Side-chain replacements in a nanobody directed at YcfA

The target is YcfA from Bacillota, a predicted RNA-binding protein of the HicA-like mRNA interferase family. Its site is largely helical, with contributions from loops and a strand.

Target sequence: MAGVDKIVDKMKRQPNNISFPEAKKVLEKYGYEEKRSKGSHHIFKNPDTKDRMPLPRQSPLKPYLVRDVLKRIGEE

Starting nanobody sequence: EVQLLESGGGEVQPGGSLRLSCAASGFITSYDIMSWYRQAPGKQREWVSTILGKNLTLYAESVKGRFTISRDNAKNTLYLQMSSLRAEDTAVYYCAKSSKLTPTNLGPVESWGQGTLVTVKP

Modelled complex:
């Protein structure tokens, strides 16, 4: 099991214990690129799907953001 | 490394249907990024469809509405249901497993299948 896949498992088990770098690794596996931030939010864009996800540079991330990541990768 | 083997190709009339299968030699899970590509004679290999997670599917515009990707993880098998086939769908179809989805469609494919030929008669 790849390290990113272990983070996805953790997102499901512990959505209140996910850091910004962990979520970034997951988003990058699924085709999102971190674009230059504005203020406290980093924008992740997927050029293949045109999807955008703003993600605050906070650790731990609020659980609703973690669940939003899971939805965007097809795991919720 | 997972080995991939496609089957189900053949000759079909325009408007017809085929279902392609791709058997994997090891476990595939919802975390595996699985895709179909195709290569027509004299053309570059092009992306056709990708399945992410449990059921998140993506399609090239040229096949949207006509092709359906699916997977059966219990059988370690990826499928491509093709319908309303056209002459321009004639190609060798390849199953692919990727470590990540890249935004430029240039990301590393970990494993390619051998390919299965689909011929749509004129």
């Amino acid at each position: 099991m790849a390290g990113v896949d272990k983070i996805v498992d953790k997102m499901k088990r512990q959505p209140n214990n996910i850091s910004f770098p962990e979520a970034k690794k997951v988003l990058e596996k699924y085709g999102y690129e971190e674009k230059r931030s504005k203020g406290s939010h980093h924008i992740f864009k997927n050029p293949d799907t045109k999807d955008r996800m703003p993600l605050p540079r906070q650790s731990p991330l609020k659980p609703y953001l973690v669940r939003d990541v899971l939805k965007r990768i097809g795991e919720e | 490394e997972v080995q991939l083997l496609e089957s189900g190709g053949g000759e079909v009339q325009p408007g017809g249907s085929l279902r392609l299968s791709c058997a994997a030699s090891g476990f595939i899970t919802s975390y595996d990024i699985m895709s179909w590509y195709r290569q027509a004679p004299g053309k570059q290999r092009e992306w056709v469809s990708t399945i992410l997670g449990k059921n998140l599917t993506l399609y090239a515009e040229s096949v949207k509405g006509r092709f359906t990707i699916s997977r059966d993880n219990a059988k370690n098998t990826l499928y491509l249901q093709m319908s309303s086939l056209r002459a321009e769908d004639t190609a060798v179809y390849y199953c692919a497993k990727s470590s990540k989805l890249t935004p430029t469609n240039l990301g590393p494919v970990e494993s390619w299948g051998q390919g299965t030929l689909v011929t749509v008669k004129p």

Numbering is sequential along each chain and follows no antibody scheme. The target site comprises helix residues D5, V8, D9, K12, E28 to Y30 and K71 to I73, strand residue N46, and loop residues G31, D48, T49, G74 and E75. All structures and outcomes here are computed predictions, not experimental measurements. Each variant carries replacements in the binder and is built on, and compared with, the incumbent, the best design so far.

Swapped into the starting design, Y31R and L58V severely impair predicted binding. In CDR1, Y31 lies against target D5, V8, D9 and E75 and hydrogen-bonds to D9 and K12, while L58 in CDR2 rests on target T49. The variant cannot be placed reliably. Losing the well-connected ring is a plausible cause, but the two effects are not separated.

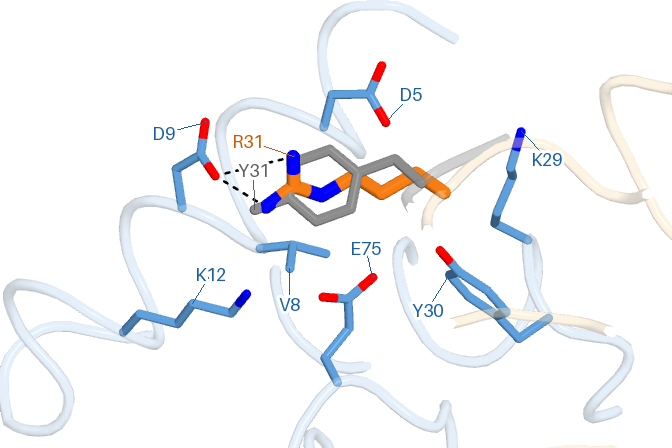
Y31R beside target D5, V8, D9, K12 and E75, with the old side chain gray, the new one orange and target residues blue. Throughout, dashed lines are the polar contacts of just the one model drawn; the text follows the consensus of the predictions, so the two can differ.

L101M yields a binder predicted to grip the target more firmly, and it becomes the incumbent. In CDR3, leucine contacts target Y30 and G31 and forms main-chain hydrogen bonds with K29 and G31. Methionine keeps the K29 bond and the Y30 contact. The contacts do not explain the gain, though a flexible, unbranched nonpolar chain may fit more comfortably.

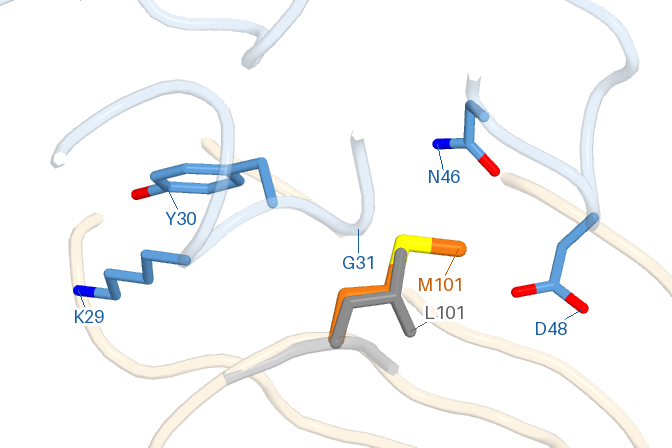
L101M with target K29, Y30, G31, N46 and D48.

The variant with I33V and L58D is modelled as a far worse binder than the incumbent. I33 in CDR1 normally sits against target K29 and Y30, and L58 against T49, but no dependable complex emerges. Either shortening the first side chain or charging the second could spoil nonpolar packing.

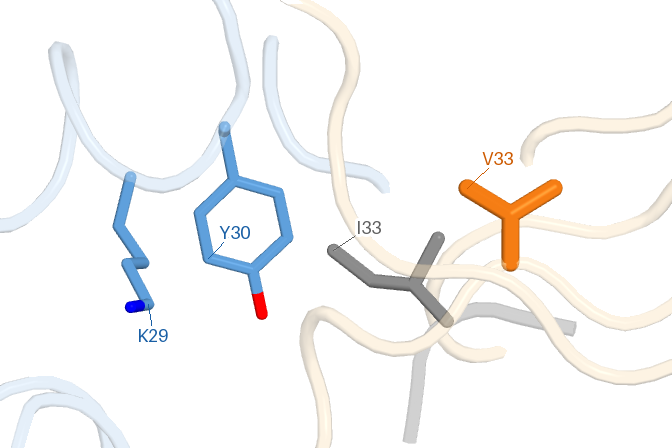
I33V next to target K29 and Y30.

If I33L and L58I are made, binding is expected to be much poorer. Both preserve size and hydrophobicity, yet the binder no longer has a well-defined position. This suggests that branching matters against target K29 and Y30, against T49, or at both places.

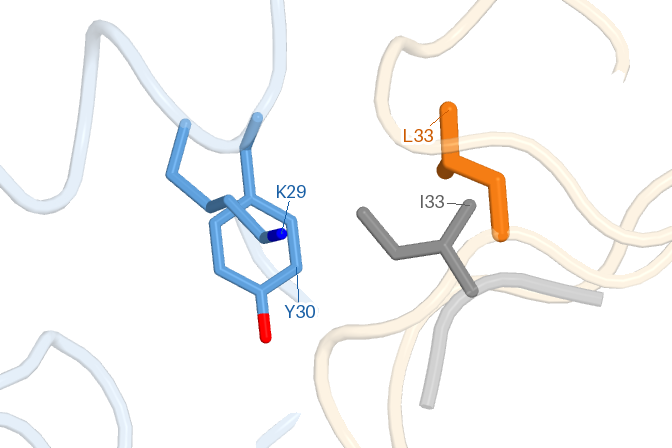
I33L next to target K29 and Y30.

Introduced into the incumbent, S99V weakens predicted binding. Serine and valine at this CDR3 position both only graze target K29, so the contacts offer no explanation. A branched side chain may suit the loop's conformation less well.

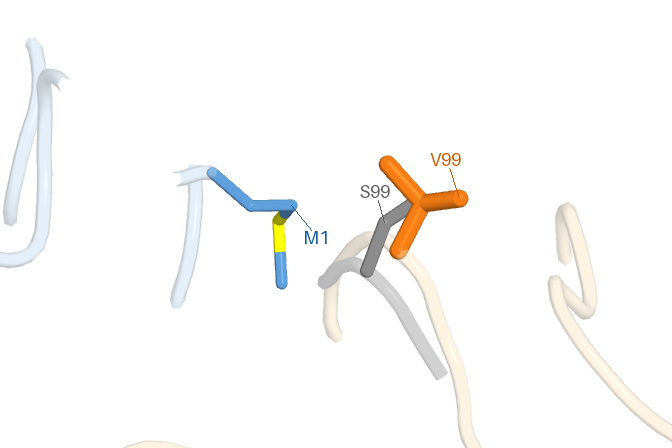
S99V with target M1.

I33L alone yields a binder predicted to hold the target far less firmly. No reliable arrangement replaces isoleucine's packing against target K29 and Y30, which apparently favors its particular shape. This replacement suffices to account for the loss seen with L58I, whose own effect remains unknown.

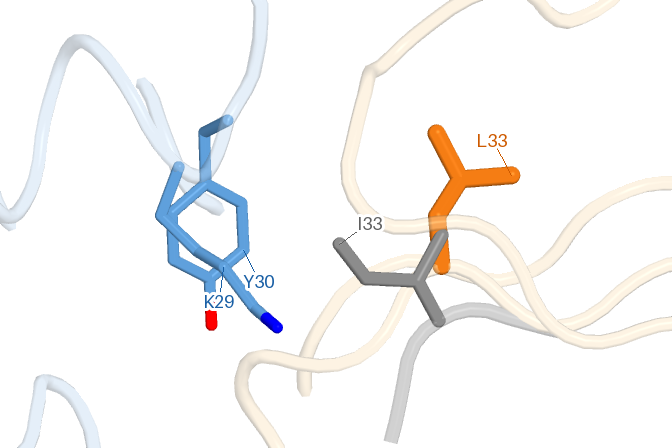
I33L alongside target K29 and Y30.

The P103K variant is computed to bind about as well as the incumbent, which is retained. Proline at this CDR3 position touches target D48 in the incumbent, whereas lysine lies against E33. One contact appears to compensate for the other.

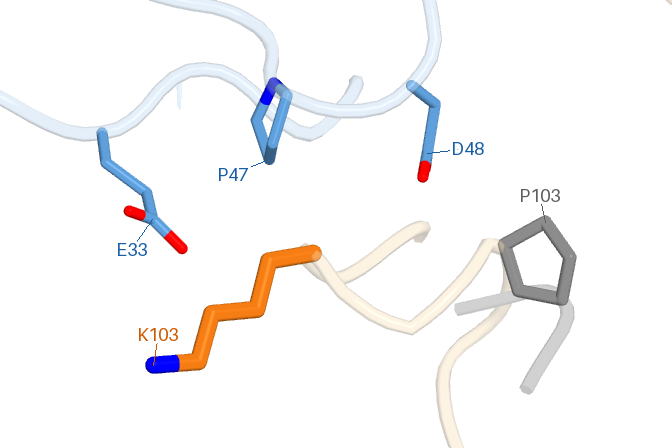
P103K with target E33, P47 and D48, the old binder superimposed on the new pose.

If S99P and M101L are made, binding is expected to be much poorer. The incumbent brushes target K29 through S99 and engages K29 and Y30 through M101, but the variant has no trustworthy placement. Since the starting design accommodates L101, suspicion falls mainly on proline, which restricts the backbone and removes an amide hydrogen.

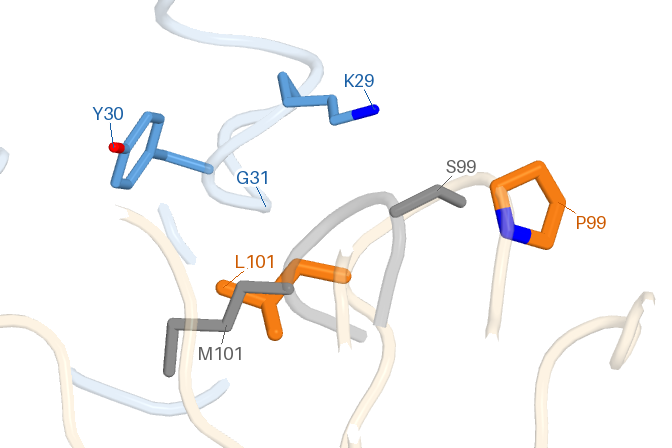
M101L and S99P with target K29, Y30 and G31.

Placed in the incumbent, M101V sharply reduces predicted binding. Methionine's main-chain bond to target K29 and its packing against Y30 give way to an uncertain complex. Valine is shorter and branches beside the backbone, so it may both lack reach and disturb that bond.

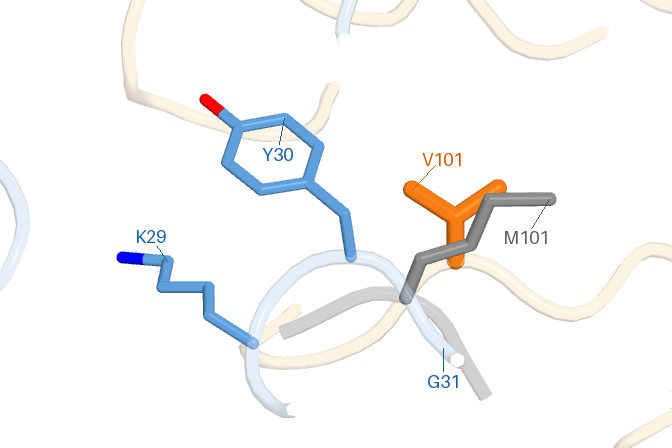
M101V with target K29, Y30 and G31.

L56F yields a binder modelled to grip about as firmly, and it is not carried forward. In CDR2, leucine contacts target I73 and G74, while phenylalanine contacts Y30 and I73. Elsewhere, hydrogen bonding to target E75 passes from binder S30 to Y31 and K54, binder L52 gains target K29, and Y31 loses target D9. These shifts seem to cancel.

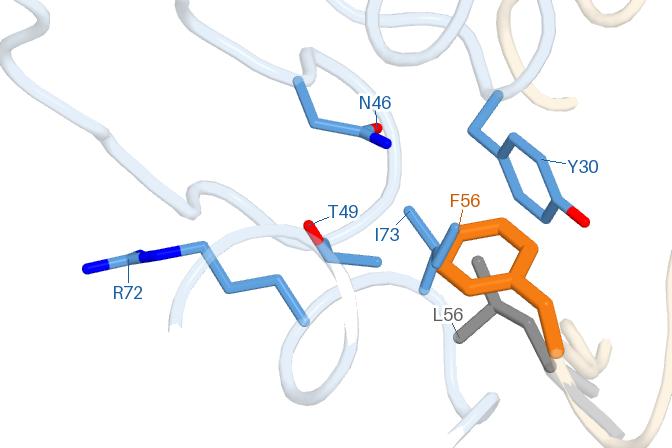
L56F with target Y30, N46, T49, R72 and I73, the old binder superimposed on the new pose.

The variant with T102S and P108Y is predicted to be a better binder and becomes the incumbent. Neither original CDR3 residue touches the target consistently. S102 only skims target D48, Y108 makes no lasting contact, and binder I33 loses its contact with target Y30. The contacts leave the gain unexplained, and neither replacement can be credited alone.

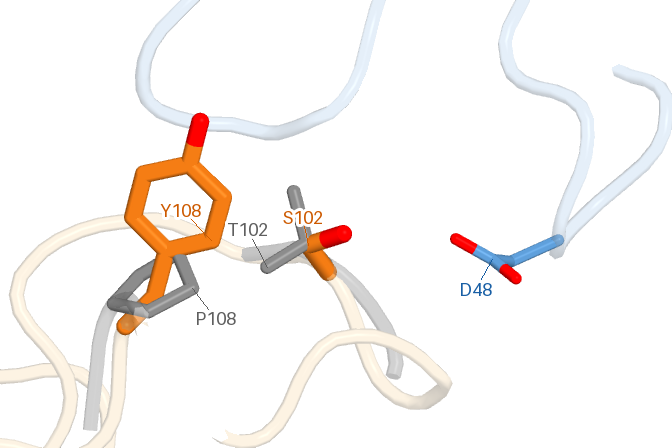
T102S and P108Y with target D48.

If S30K is made, binding is expected to be poorer. Serine in CDR1 hydrogen-bonds to target E75, whereas lysine brings a positive charge near target K12, and binder Y31 loses its hydrogen bond to that residue. Repulsion and the lost bonds probably both contribute.

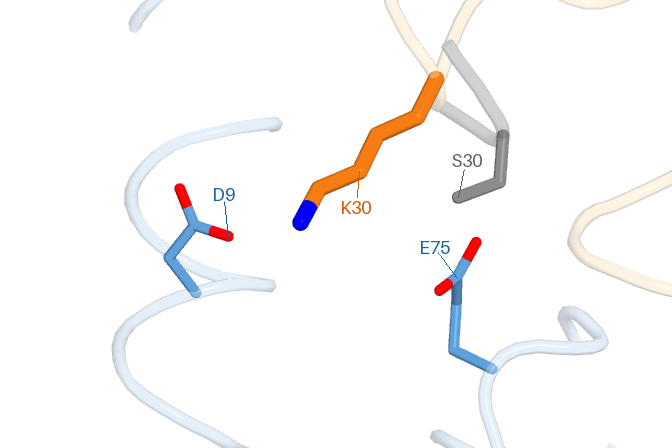
S30K near target D9 and E75.

Swapped into the incumbent, P103Y boosts predicted binding and is carried forward. Tyrosine keeps the contact with target D48 and adds a backbone hydrogen bond to it, plausibly because it has the amide hydrogen that proline lacks. Binder I33 regains target Y30, although L56 loses packing against target I73, as does M101 against G31.

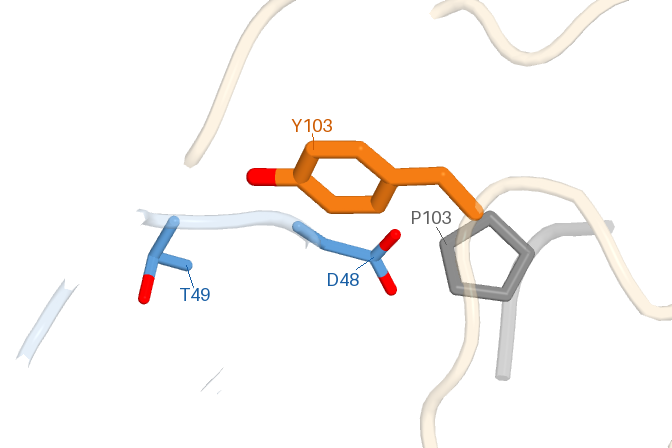
P103Y beside target D48 and T49.

Y31N yields a binder predicted to hold the target far less firmly, with no reliable bound arrangement. Asparagine can form hydrogen bonds, but it is probably too short to cover target D5, V8 and E75 and reach D9 and K12 as tyrosine does.

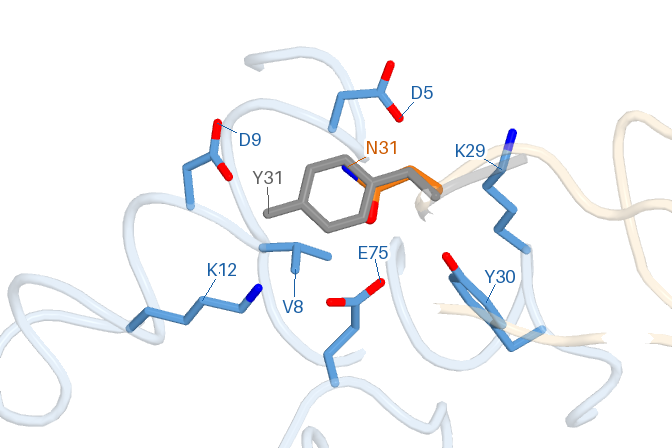
Y31N among target D5, V8, D9, K12 and E75.

The K54S variant is modelled as about as good a binder as the incumbent, which stays. Both residues form the same main-chain hydrogen bond from CDR2 to target G74, which may explain the tolerance. Binder Y31 loses its bond to target K12 without evident cost.

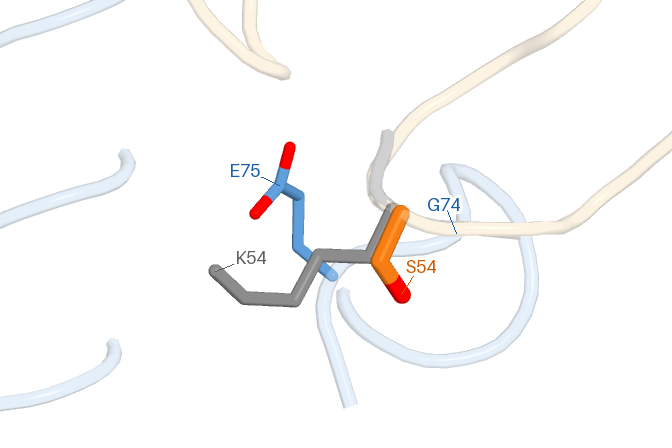
K54S beside target G74 and E75.

If Y31F is made, binding is expected to be much poorer. Phenylalanine retains the ring but lacks the hydroxyl available for hydrogen bonding to target D9 and K12, and the complex becomes uncertain. An aromatic ring alone appears insufficient in this highly charged patch.

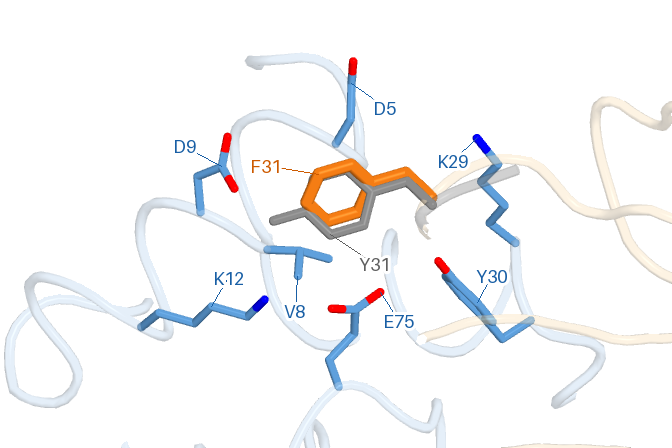
Y31F among target D5, V8, D9, K12 and E75.

Introduced into the incumbent, Y103R impairs predicted binding. Arginine preserves the packing and backbone bond with target D48 and adds a salt bridge, while binder L56 recovers target I73. The contacts therefore do not explain the loss. Ordering and desolvating arginine may cost more than the ion pair returns.

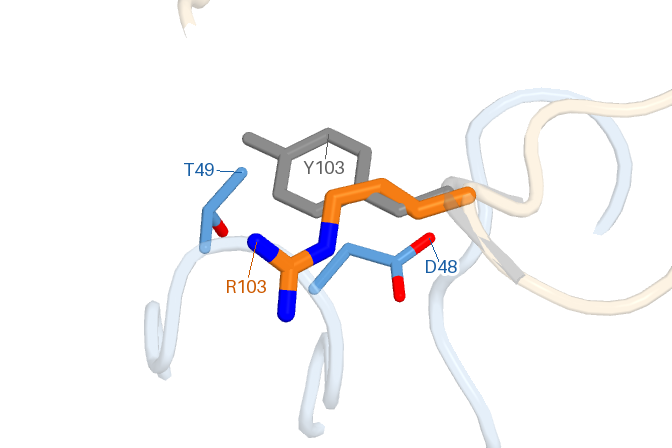
Y103R beside target D48 and T49.

M101Q yields a binder computed to grip less firmly than the incumbent. Glutamine keeps the main-chain bond to target K29 and the contact with Y30, and binder L56 regains target I73. With length and contacts similar, the likely difference is that a polar amide suits the Y30 surface less well than methionine's thioether.

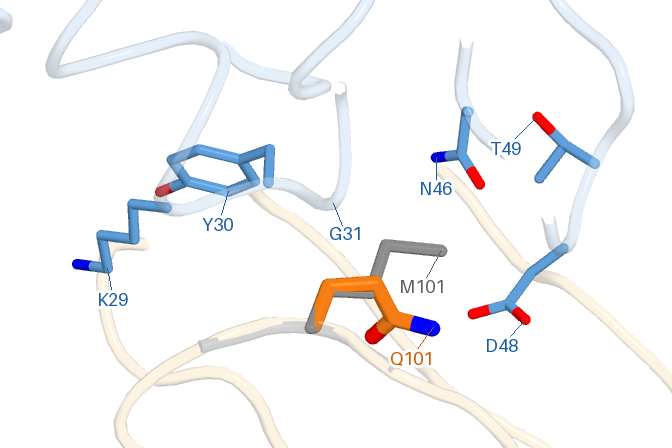
M101Q with target K29, Y30, G31, N46, D48 and T49.

The best design overall combines L101M, T102S, P103Y and P108Y, all in CDR3. It is predicted to bind far better than the starting nanobody, and its interface is modelled with confidence.

Final sequence: EVQLLESGGGEVQPGGSLRLSCAASGFITSYDIMSWYRQAPGKQREWVSTILGKNLTLYAESVKGRFTISRDNAKNTLYLQMSSLRAEDTAVYYCAKSSKMSYTNLGYVESWGQGTLVTVKP

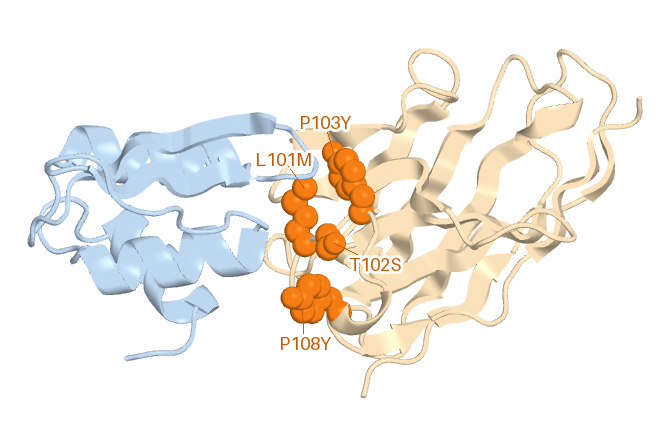
The final complex, with the target pale blue, the binder pale orange and side chains that differ from the start as orange spheres.

The predictions favor an interface carried by binder positions 31, 33, 101 and 103. Position 31 calls for tyrosine, hydroxyl included, against the helix bearing target D9 and K12. Target K29 and Y30 are best met by isoleucine at 33 and by methionine, long, unbranched and nonpolar, at 101. At 103, tyrosine outperforms proline and arginine beside target D48. Serine is preferred over the alternatives tried at 30 and 99, and S102 with Y108 is favored as a pair. Positions 54 and 56 tolerate serine and phenylalanine, respectively, while leucine remains the cautious choice at 58, which is never varied alone.

The predictions disfavor positive charge at binder position 30 near target K12, altered branching at 33, valine or proline at 99, and short branched or polar side chains at 101. Chemical similarity offers little protection on this surface, since I33L and Y31F each cause a large predicted loss.